The target is the Verruc_Plancto-restricted protein from Verrucomicrobiota bacterium.

Target sequence: MPDEKFTTAVENIIARDQRYHPDSYDFVQSALIYTQEKIKQTRGKIGHVSGQELLEGIKEYALNEFASMATMVFAEWGITRCEDFAEIVFNMVEEGMLSKTDQDSKEDFRKGFDFYEAFTKPFLPPSKR

Starting binder: MLEELKKEFRRELIQIFKKVSREFNRSYKKLSKDLDEKSKKKLSNIYSRFNEFMIEEGPDLIEEIKELKQ

This is the structural model for those sequences.
Amino acid sequence: MPDEKFTTAVENIIARDQRYHPDSYDFVQSALIYTQEKIKQTRGKIGHVSGQELLEGIKEYALNEFASMATMVFAEWGITRCEDFAEIVFNMVEEGMLSKTDQDSKEDFRKGFDFYEAFTKPFLPPSKR
Amino acid sequence: MLEELKKEFRRELIQIFKKVSREFNRSYKKLSKDLDEKSKKKLSNIYSRFNEFMIEEGPDLIEEIKELKQ
Repeated sequence: MPDEKFTTAVENIIARDQRYHPDSYDFVQSALIYTQEKIKQTRGKIGHVSGQELLEGIKEYALNEFASMATMVFAEWGITRCEDFAEIVFNMVEEGMLSKTDQDSKEDFRKGFDFYEAFTKPFLPPSKR
Repeated sequence: MLEELKKEFRRELIQIFKKVSREFNRSYKKLSKDLDEKSKKKLSNIYSRFNEFMIEEGPDLIEEIKELKQ
């Protein structure tokens, strides 16, 4: 259950940027937490998650949560390419929900994964890949 | 009105498909670990046929809701 502070922040974002469904912000927050947990297990300590690390975590988390429906769910949220995740992340940074370093930029998300390769192709039989 | 009911039905169907796809994936992975190689291949085929439906037919079903008339 999102707390009141999180809900208010999302409402503020939606008031000025209507491109993405409110649930997309919940998703990215959960994906970041998922990514932080994985990095902690690897490094033994929580640190800043790079844009590329977050994108890989988003991909993995989406497959766990949505499986073959991932592309359709994201499309309903207004998300069709990795640059859309950058827009969501930076909206959250602007509202103080997330922090970034000077090294973080939206450009990190341009070289992200292809949605068909990530969310469709793995679920098709080998003959249709 | 009808257009609002259609939008609500569409949203509900997407939520149902999302939940079913997630649960099938989880159950598939859990069961697959305990199977011999012949059975893993058979289960993989079953799961693949489900996913083909979700990817190829699911979107069409959802879009056809827009065509419903009074």

Every structure and every change in binding described here is a computational prediction, with no measurement behind it.

The first variant applies Phe17Trp and Lys18Leu to the first helix of the starting binder, which is the template until something outperforms it. The pair is predicted to be damaging. Trp17 keeps the contact with target Met69 and reaches Met72, while Leu18 adds target Met69 to the lysine's partners, Phe66 and Val73. However, binder Ser21 and Met54 come away from Met69, and binder Arg22 loses its salt bridge to target Glu65. The extra bulk may displace neighbouring side chains.

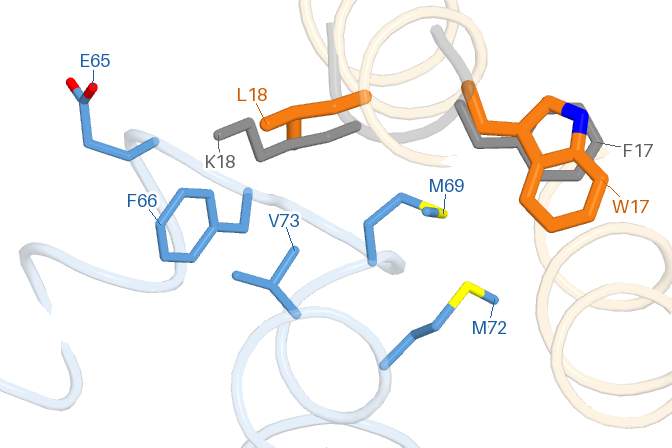
Phe17Trp and Lys18Leu near target Phe66, Met69, Met72 and Val73, with old side chains gray, new ones orange and target residues blue. Throughout, dashed lines are the polar contacts of just the one model drawn; the description keeps to bonds found in a majority of the models.

Arg22Tyr and Glu56Trp, one on each helix, give a variant that is inferior by the score. Tyr22 still lies against target Glu65 but cannot form arginine's salt bridge. Position 56 trades its salt bridge with target Lys128 for contact with Thr120 and Leu124, and binder Ser21 loses a hydrogen bond to target Ser68. The aromatic contacts apparently fail to repay these combined polar losses.

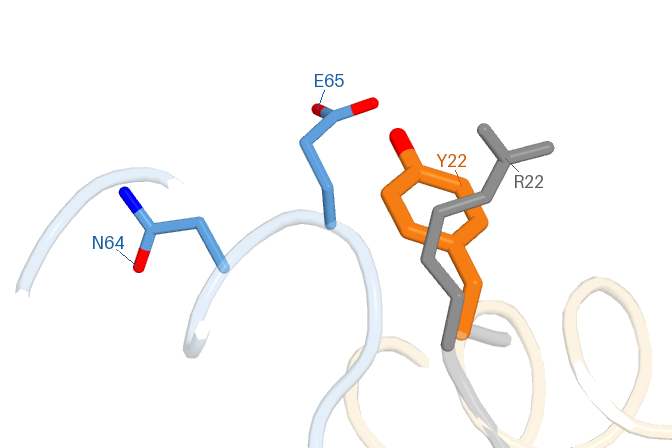
Arg22Tyr beside target Asn64 and Glu65.

With Phe17Arg and Arg26Met, the binder is less likely to bind, by the model. Arg17 still meets target Met69, but Met26 has no lasting partner where arginine paired with target Glu65. Target Met72 gains binder Ile14 as a neighbour and loses Pro59 and Ile62. A charged group is plausibly a poor substitute for a phenyl ring beside methionine, though either replacement could contribute.

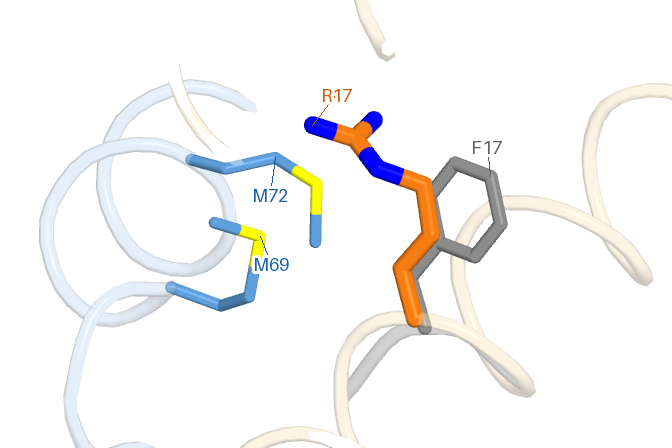
Phe17Arg with target Met69 and Met72.

The combination of Phe17Ile and Ile62Ala is predicted to be severely damaging. In the template, these positions rest on target Met69 and Met72, respectively. The variant cannot be placed reliably on the target, so there are no new contacts to compare. Shrinking both side chains may leave too little nonpolar surface to cover the methionines.

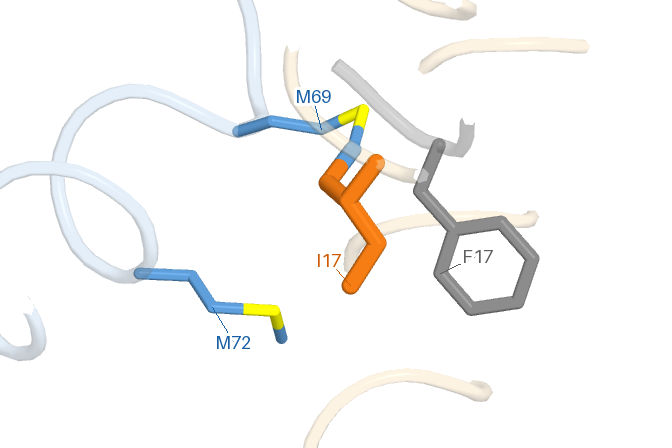
Phe17Ile shown with target Met69 and Met72.

A variant carrying Ile14Asp and Ile62Leu is far inferior by the score. Leu62 preserves the contact with target Met72, but Asp14 puts a negative charge close to target Glu76, where isoleucine lay before. Glu76 switches its salt bridge from binder Arg10 to Lys18, which leaves target Phe66. Exchanging a hydrophobic contact for a carboxylate that prefers water is a likely cost, although the effect of Leu62 cannot be separated out.

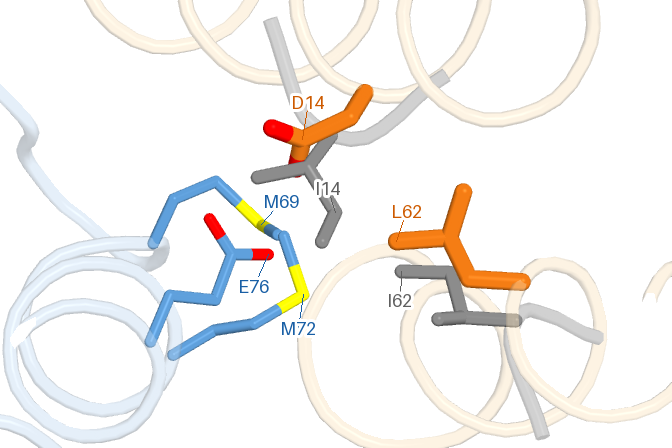
Ile14Asp and Ile62Leu near target Met69, Met72 and Glu76.

Ile55Tyr and Pro59Gly, both in the second helix, make the design much less likely to bind, by the model. The template's Ile55 sits against target Ser68 and Thr120, and its Pro59 against target Met72. No dependable arrangement emerges for the variant, so any explanation is tentative: tyrosine may be too large for the site, and glycine may loosen the helix.

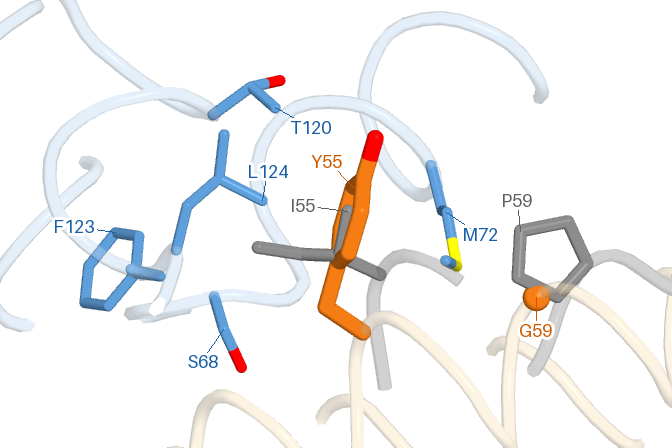
Ile55Tyr and Pro59Gly with target Ser68, Met72 and Thr120.

Toward the end of the first helix, Asn25Phe and Lys29His are together predicted to be damaging. Phe25 retains the contact with target Ala67 and extends to Asn64. Binder Lys29 only grazes Asn64, and the histidine finds no consistent partner. These small contact changes do not readily explain the decline.

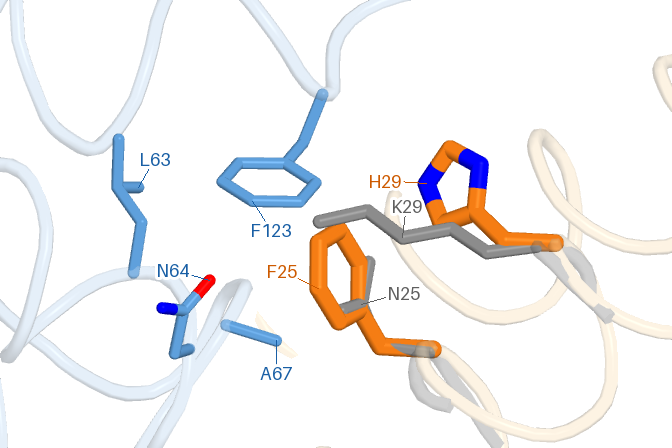
Asn25Phe and Lys29His near target Leu63, Asn64 and Ala67.

Ser21Ala with Asn25Gln is predicted to be advantageous, and this variant becomes the template. Binder Ala21 stays against target Met69 but gives up serine's hydrogen bonds to Ser68 and the Phe66 backbone. Gln25, longer than asparagine by a methylene, keeps touching target Ala67 and forms a hydrogen bond to the backbone of Leu63. Elsewhere, binder Arg11 gains a salt bridge to target Glu76, and binder Glu52 sits less closely against target Lys128. Glutamine's reach and alanine's preference for helices may both help.

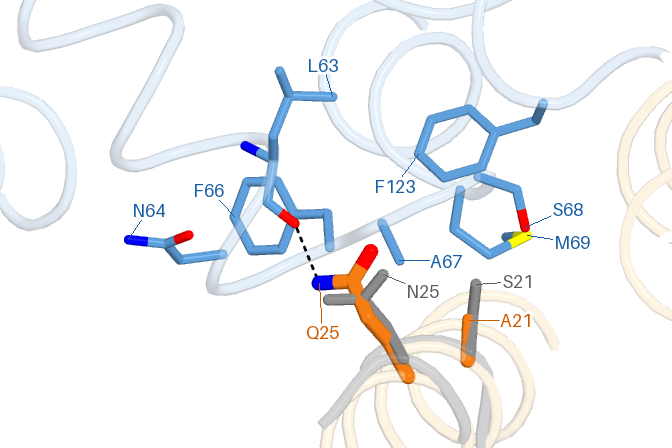
Ser21Ala and Asn25Gln among target Leu63, Phe66, Ala67, Ser68 and Met69.

Adding Lys18Ala and Glu52Leu produces a variant that is superior by the score, so both are carried forward. Position 18 shifts from target Phe66 and Val73 to Met69. Position 52 exchanges contact with target Pro125 and a salt bridge to Lys128 for nonpolar contact with that lysine, while binder Arg11 reaches target His21. One reading is that both sites prefer uncharged residues, which cost less to remove from water.

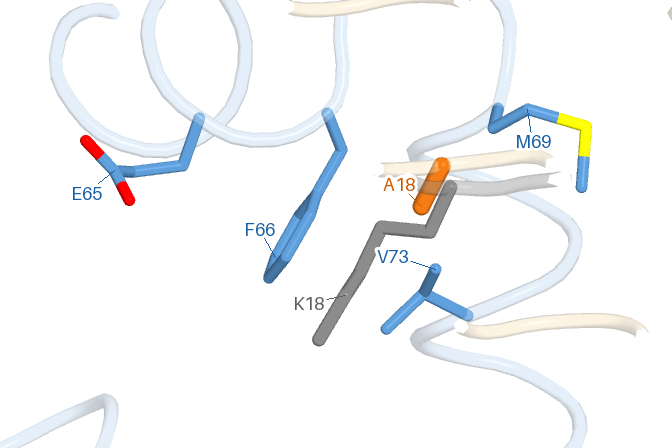
Lys18Ala beside target Phe66, Met69 and Val73.

Arg11Trp and Arg22Lys are predicted to be tolerated, with no clear gain, and the template stays as it is. Trp11 loses the salt bridge to target Glu76 but spreads across His21, Val73, Glu76 and Trp77. Lys22 maintains the salt bridge to target Glu65, although binder Arg26 loses its own. Broader packing may roughly offset the lost charge pairs.

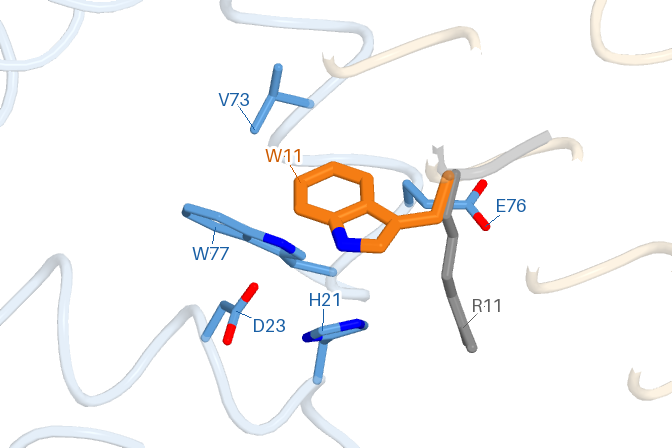
Arg11Trp with target His21, Val73, Glu76 and Trp77.

The variant with Asn51Tyr and Ile62Trp is far less likely to bind, by the model. Tyr51 remains against target Ser68 and Phe123 but lacks asparagine's hydrogen bond to Ser68. Trp62 fails to hold isoleucine's contact with target Met72, and binder Arg26 again parts from target Glu65. Both rings are larger than what they replace, yet neither finds a new partner, which suggests a poor fit.

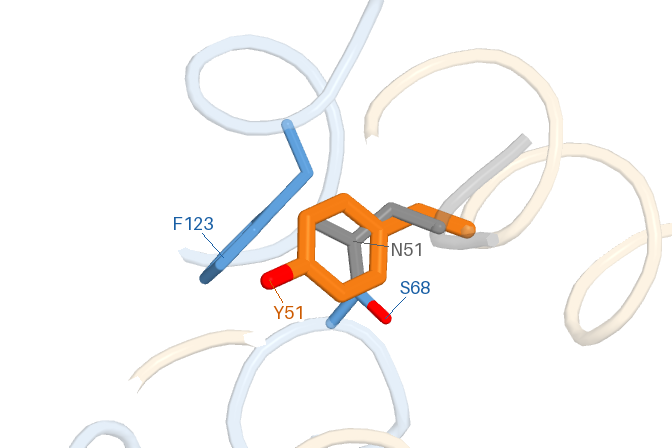
Asn51Tyr next to target Ser68 and Phe123.

Gly58Ala and Pro59Gln, neighbours in the second helix, are predicted to be advantageous and enter the template. Ala58 rests on target Met72, which glycine scarcely reaches, and Gln59 keeps proline's contact with the same residue. Binder Tyr47 and Ser48 settle against target Phe123 and Pro125, and binder Arg11 forms a hydrogen bond to target His21. The salt bridges of binder Arg11 and Arg26 disappear, as does the contact between binder Met54 and target Met69. Glycine and proline both tend to disrupt helices, so a more regular helix is a reasonable explanation.

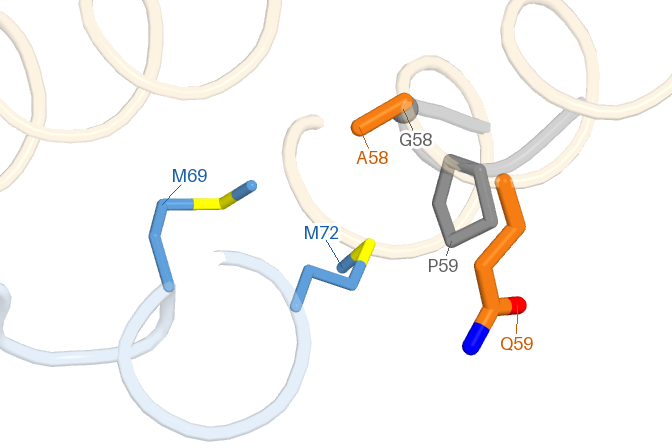
Gly58Ala and Pro59Gln near target Met69 and Met72.

By the score, Arg11Leu with Ala21Pro is greatly inferior to this template. Leu11 touches target His21, Glu76 and Trp77 but cannot keep the hydrogen bond to His21. Binder Pro21, like alanine, only brushes target Ala67, Ser68 and Met69. Binder Gln25 and Tyr47 lose their contacts with target Ala67 and Phe123, while others appear, including a hydrogen bond from binder Glu8 to target His21. Proline lacks the backbone amide hydrogen that a helix uses, so it may distort the first helix.

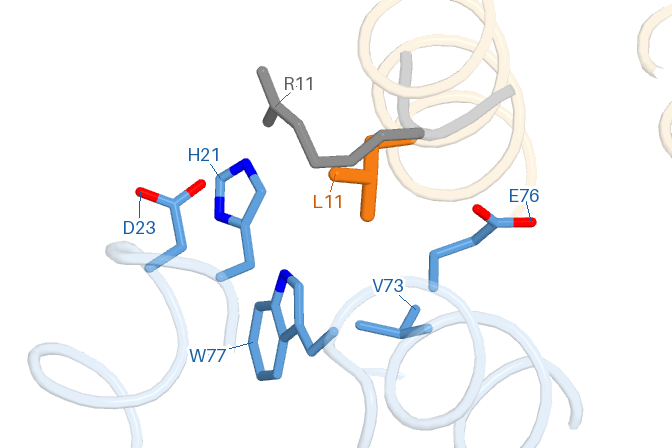
Arg11Leu among target His21, Glu76 and Trp77.

Arg10Asn and Ile14Val leave the design about as likely to bind, by the model, and are not kept. Asn10 loses the salt bridge to target Glu76 and hardly reaches it. Val14 covers the same target residues as isoleucine, namely Met72, Val73 and Glu76, and binder Ala58 adds a contact with target Met69. A smaller aliphatic residue seems sufficient at position 14, and the salt bridge appears dispensable.

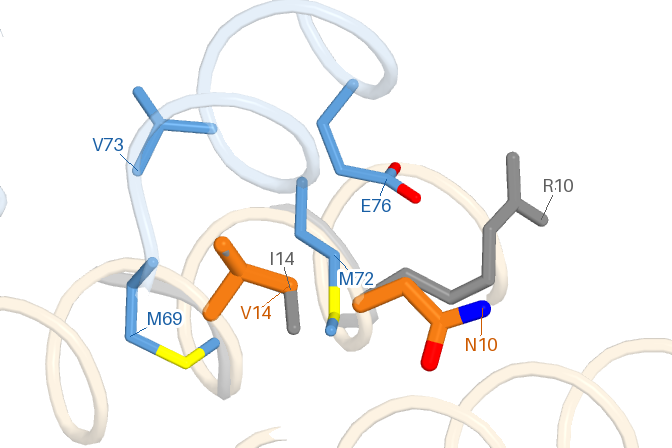
Arg10Asn and Ile14Val with target Met72, Val73 and Glu76.

The replacements Glu8Lys and Gln15Met are predicted to be tolerated, leaving the template unchanged. Position 8 has no persistent target contact with either charge. Met15 lies against target Val73, whereas glutamine only skims Val73 and Trp77. Both positions probably sit too near the rim of the interface for these changes to matter much.

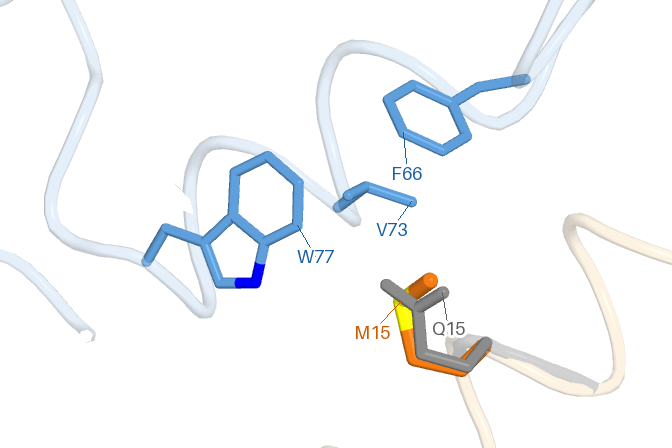
Gln15Met near target Phe66, Val73 and Trp77.

Pairing Asn51Thr with Ile55Ala is predicted to be strongly damaging. Thr51 still touches target Ser68 and Phe123, but its hydrogen bond moves from Ser68 to the Phe123 backbone, which binder Ser48 also engages. Ala55 loses isoleucine's packing on target Ser68 and keeps only a faint contact with Met72. Binder Arg11 loses its hydrogen bond to target His21, and binder Leu52 leaves target Lys128. The new hydrogen bonds seem unable to compensate for a looser fit around Ser68.

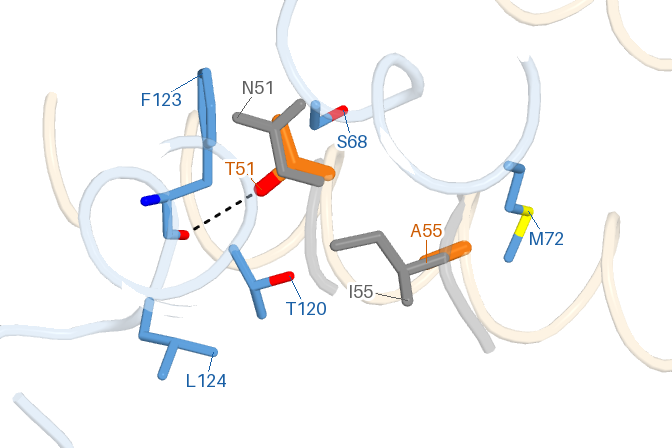
Asn51Thr and Ile55Ala beside target Ser68, Met72 and Phe123.

With Arg11Gln and Ile14Leu, the variant is about level with the template by the score and is not adopted. Gln11 stays against target His21 while directing its hydrogen bonds to Asp23 and Trp77 instead. Leu14 retains the contacts with target Met72, Val73 and Glu76, and binder Arg22 picks up target Asn64. Each position keeps its type of interaction, which may explain why so little changes.

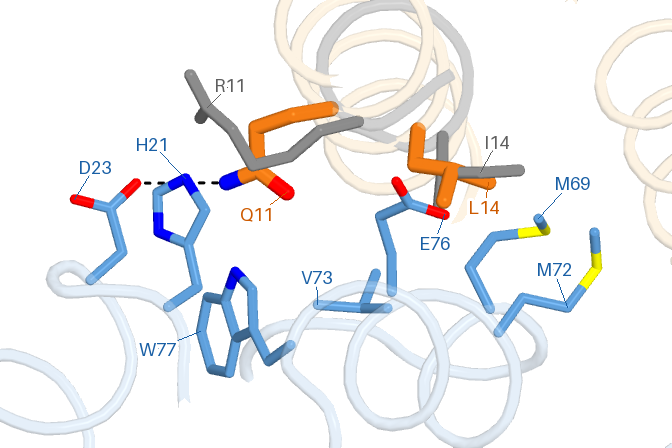
Arg11Gln and Ile14Leu with target His21, Asp23, Met72, Val73, Glu76 and Trp77.

The model finds a variant with Arg22Gln and Ser48Glu about equally likely to bind, so the template stands. Gln22 touches target Glu65 without arginine's salt bridge. Glu48 keeps the contact with target Pro125, adds Leu124 and forms a salt bridge with Arg129. One charge pair may substitute for the other, or neither may contribute much.

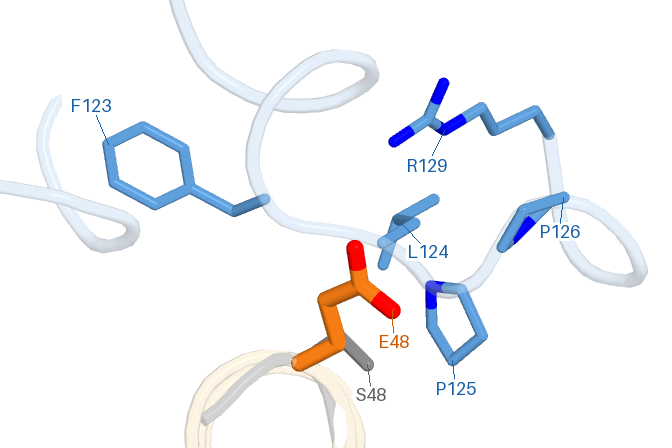
Ser48Glu near target Leu124, Pro125 and Arg129.

Lys7Leu together with Arg10Glu is predicted to be tolerated, without displacing the template. Position 7 makes only glancing contact with target Glu76 as either residue. At position 10, the salt bridge to Glu76 gives way to a close approach of like charges. The contacts alone would suggest a penalty; perhaps water screens the repulsion at this position.

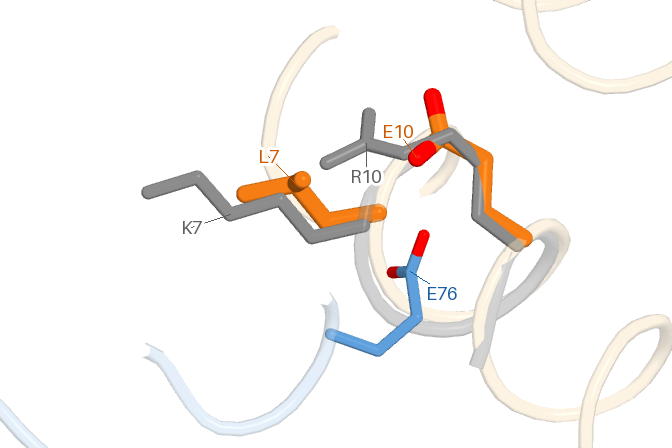
Lys7Leu and Arg10Glu beside target Glu76.

The best design overall carries Lys18Ala, Ser21Ala, Asn25Gln, Glu52Leu, Gly58Ala and Pro59Gln. It is far superior to the starting binder by the score, and its interface is predicted with confidence.

Final binder: MLEELKKEFRRELIQIFAKVAREFQRSYKKLSKDLDEKSKKKLSNIYSRFNLFMIEEAQDLIEEIKELKQ

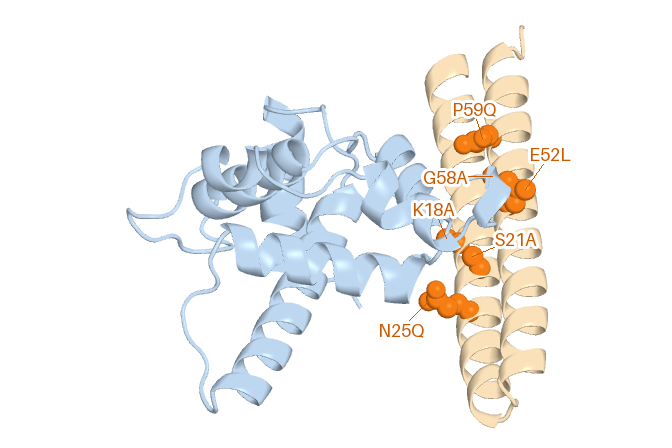
The whole final complex, with the target pale blue, the binder pale orange and side chains that differ from the start as orange spheres.

Against this target, the predictions favor two regular helices that fit closely around target Ser68, Met69, Met72 and Val73. On the binder's first helix, that means an aliphatic residue at 14 (isoleucine, valine or leucine), phenylalanine at 17, alanines at 18 and 21, and a glutamine at 25 that reaches the backbone of target Leu63. On the second, they favor Asn51 for its hydrogen bond to target Ser68, and Ile55, Ala58 and Gln59 around target Met72. Binder Tyr47, Ser48 and Leu52 extend the interface over target Phe123, Pro125 and Lys128. Binder Ile62 is also worth keeping: it has no steady contact in the final model, but every variant that changes it fares much worse.

The predictions are more permissive at binder positions 7, 8, 10, 11, 15, 22 and 48, and individual salt bridges to target Glu65 or Glu76 appear expendable. They disfavor variants with aspartate at 14, proline at 21, tryptophan, arginine or isoleucine at 17, or smaller residues at 51 and 55. The same holds for those bringing aromatic rings to 22, 25, 51, 55, 56 or 62. Because every replacement comes with a partner, these preferences are inferences from pairs. Taken together, they point toward modest, helix-friendly side chains around a preserved hydrophobic centre.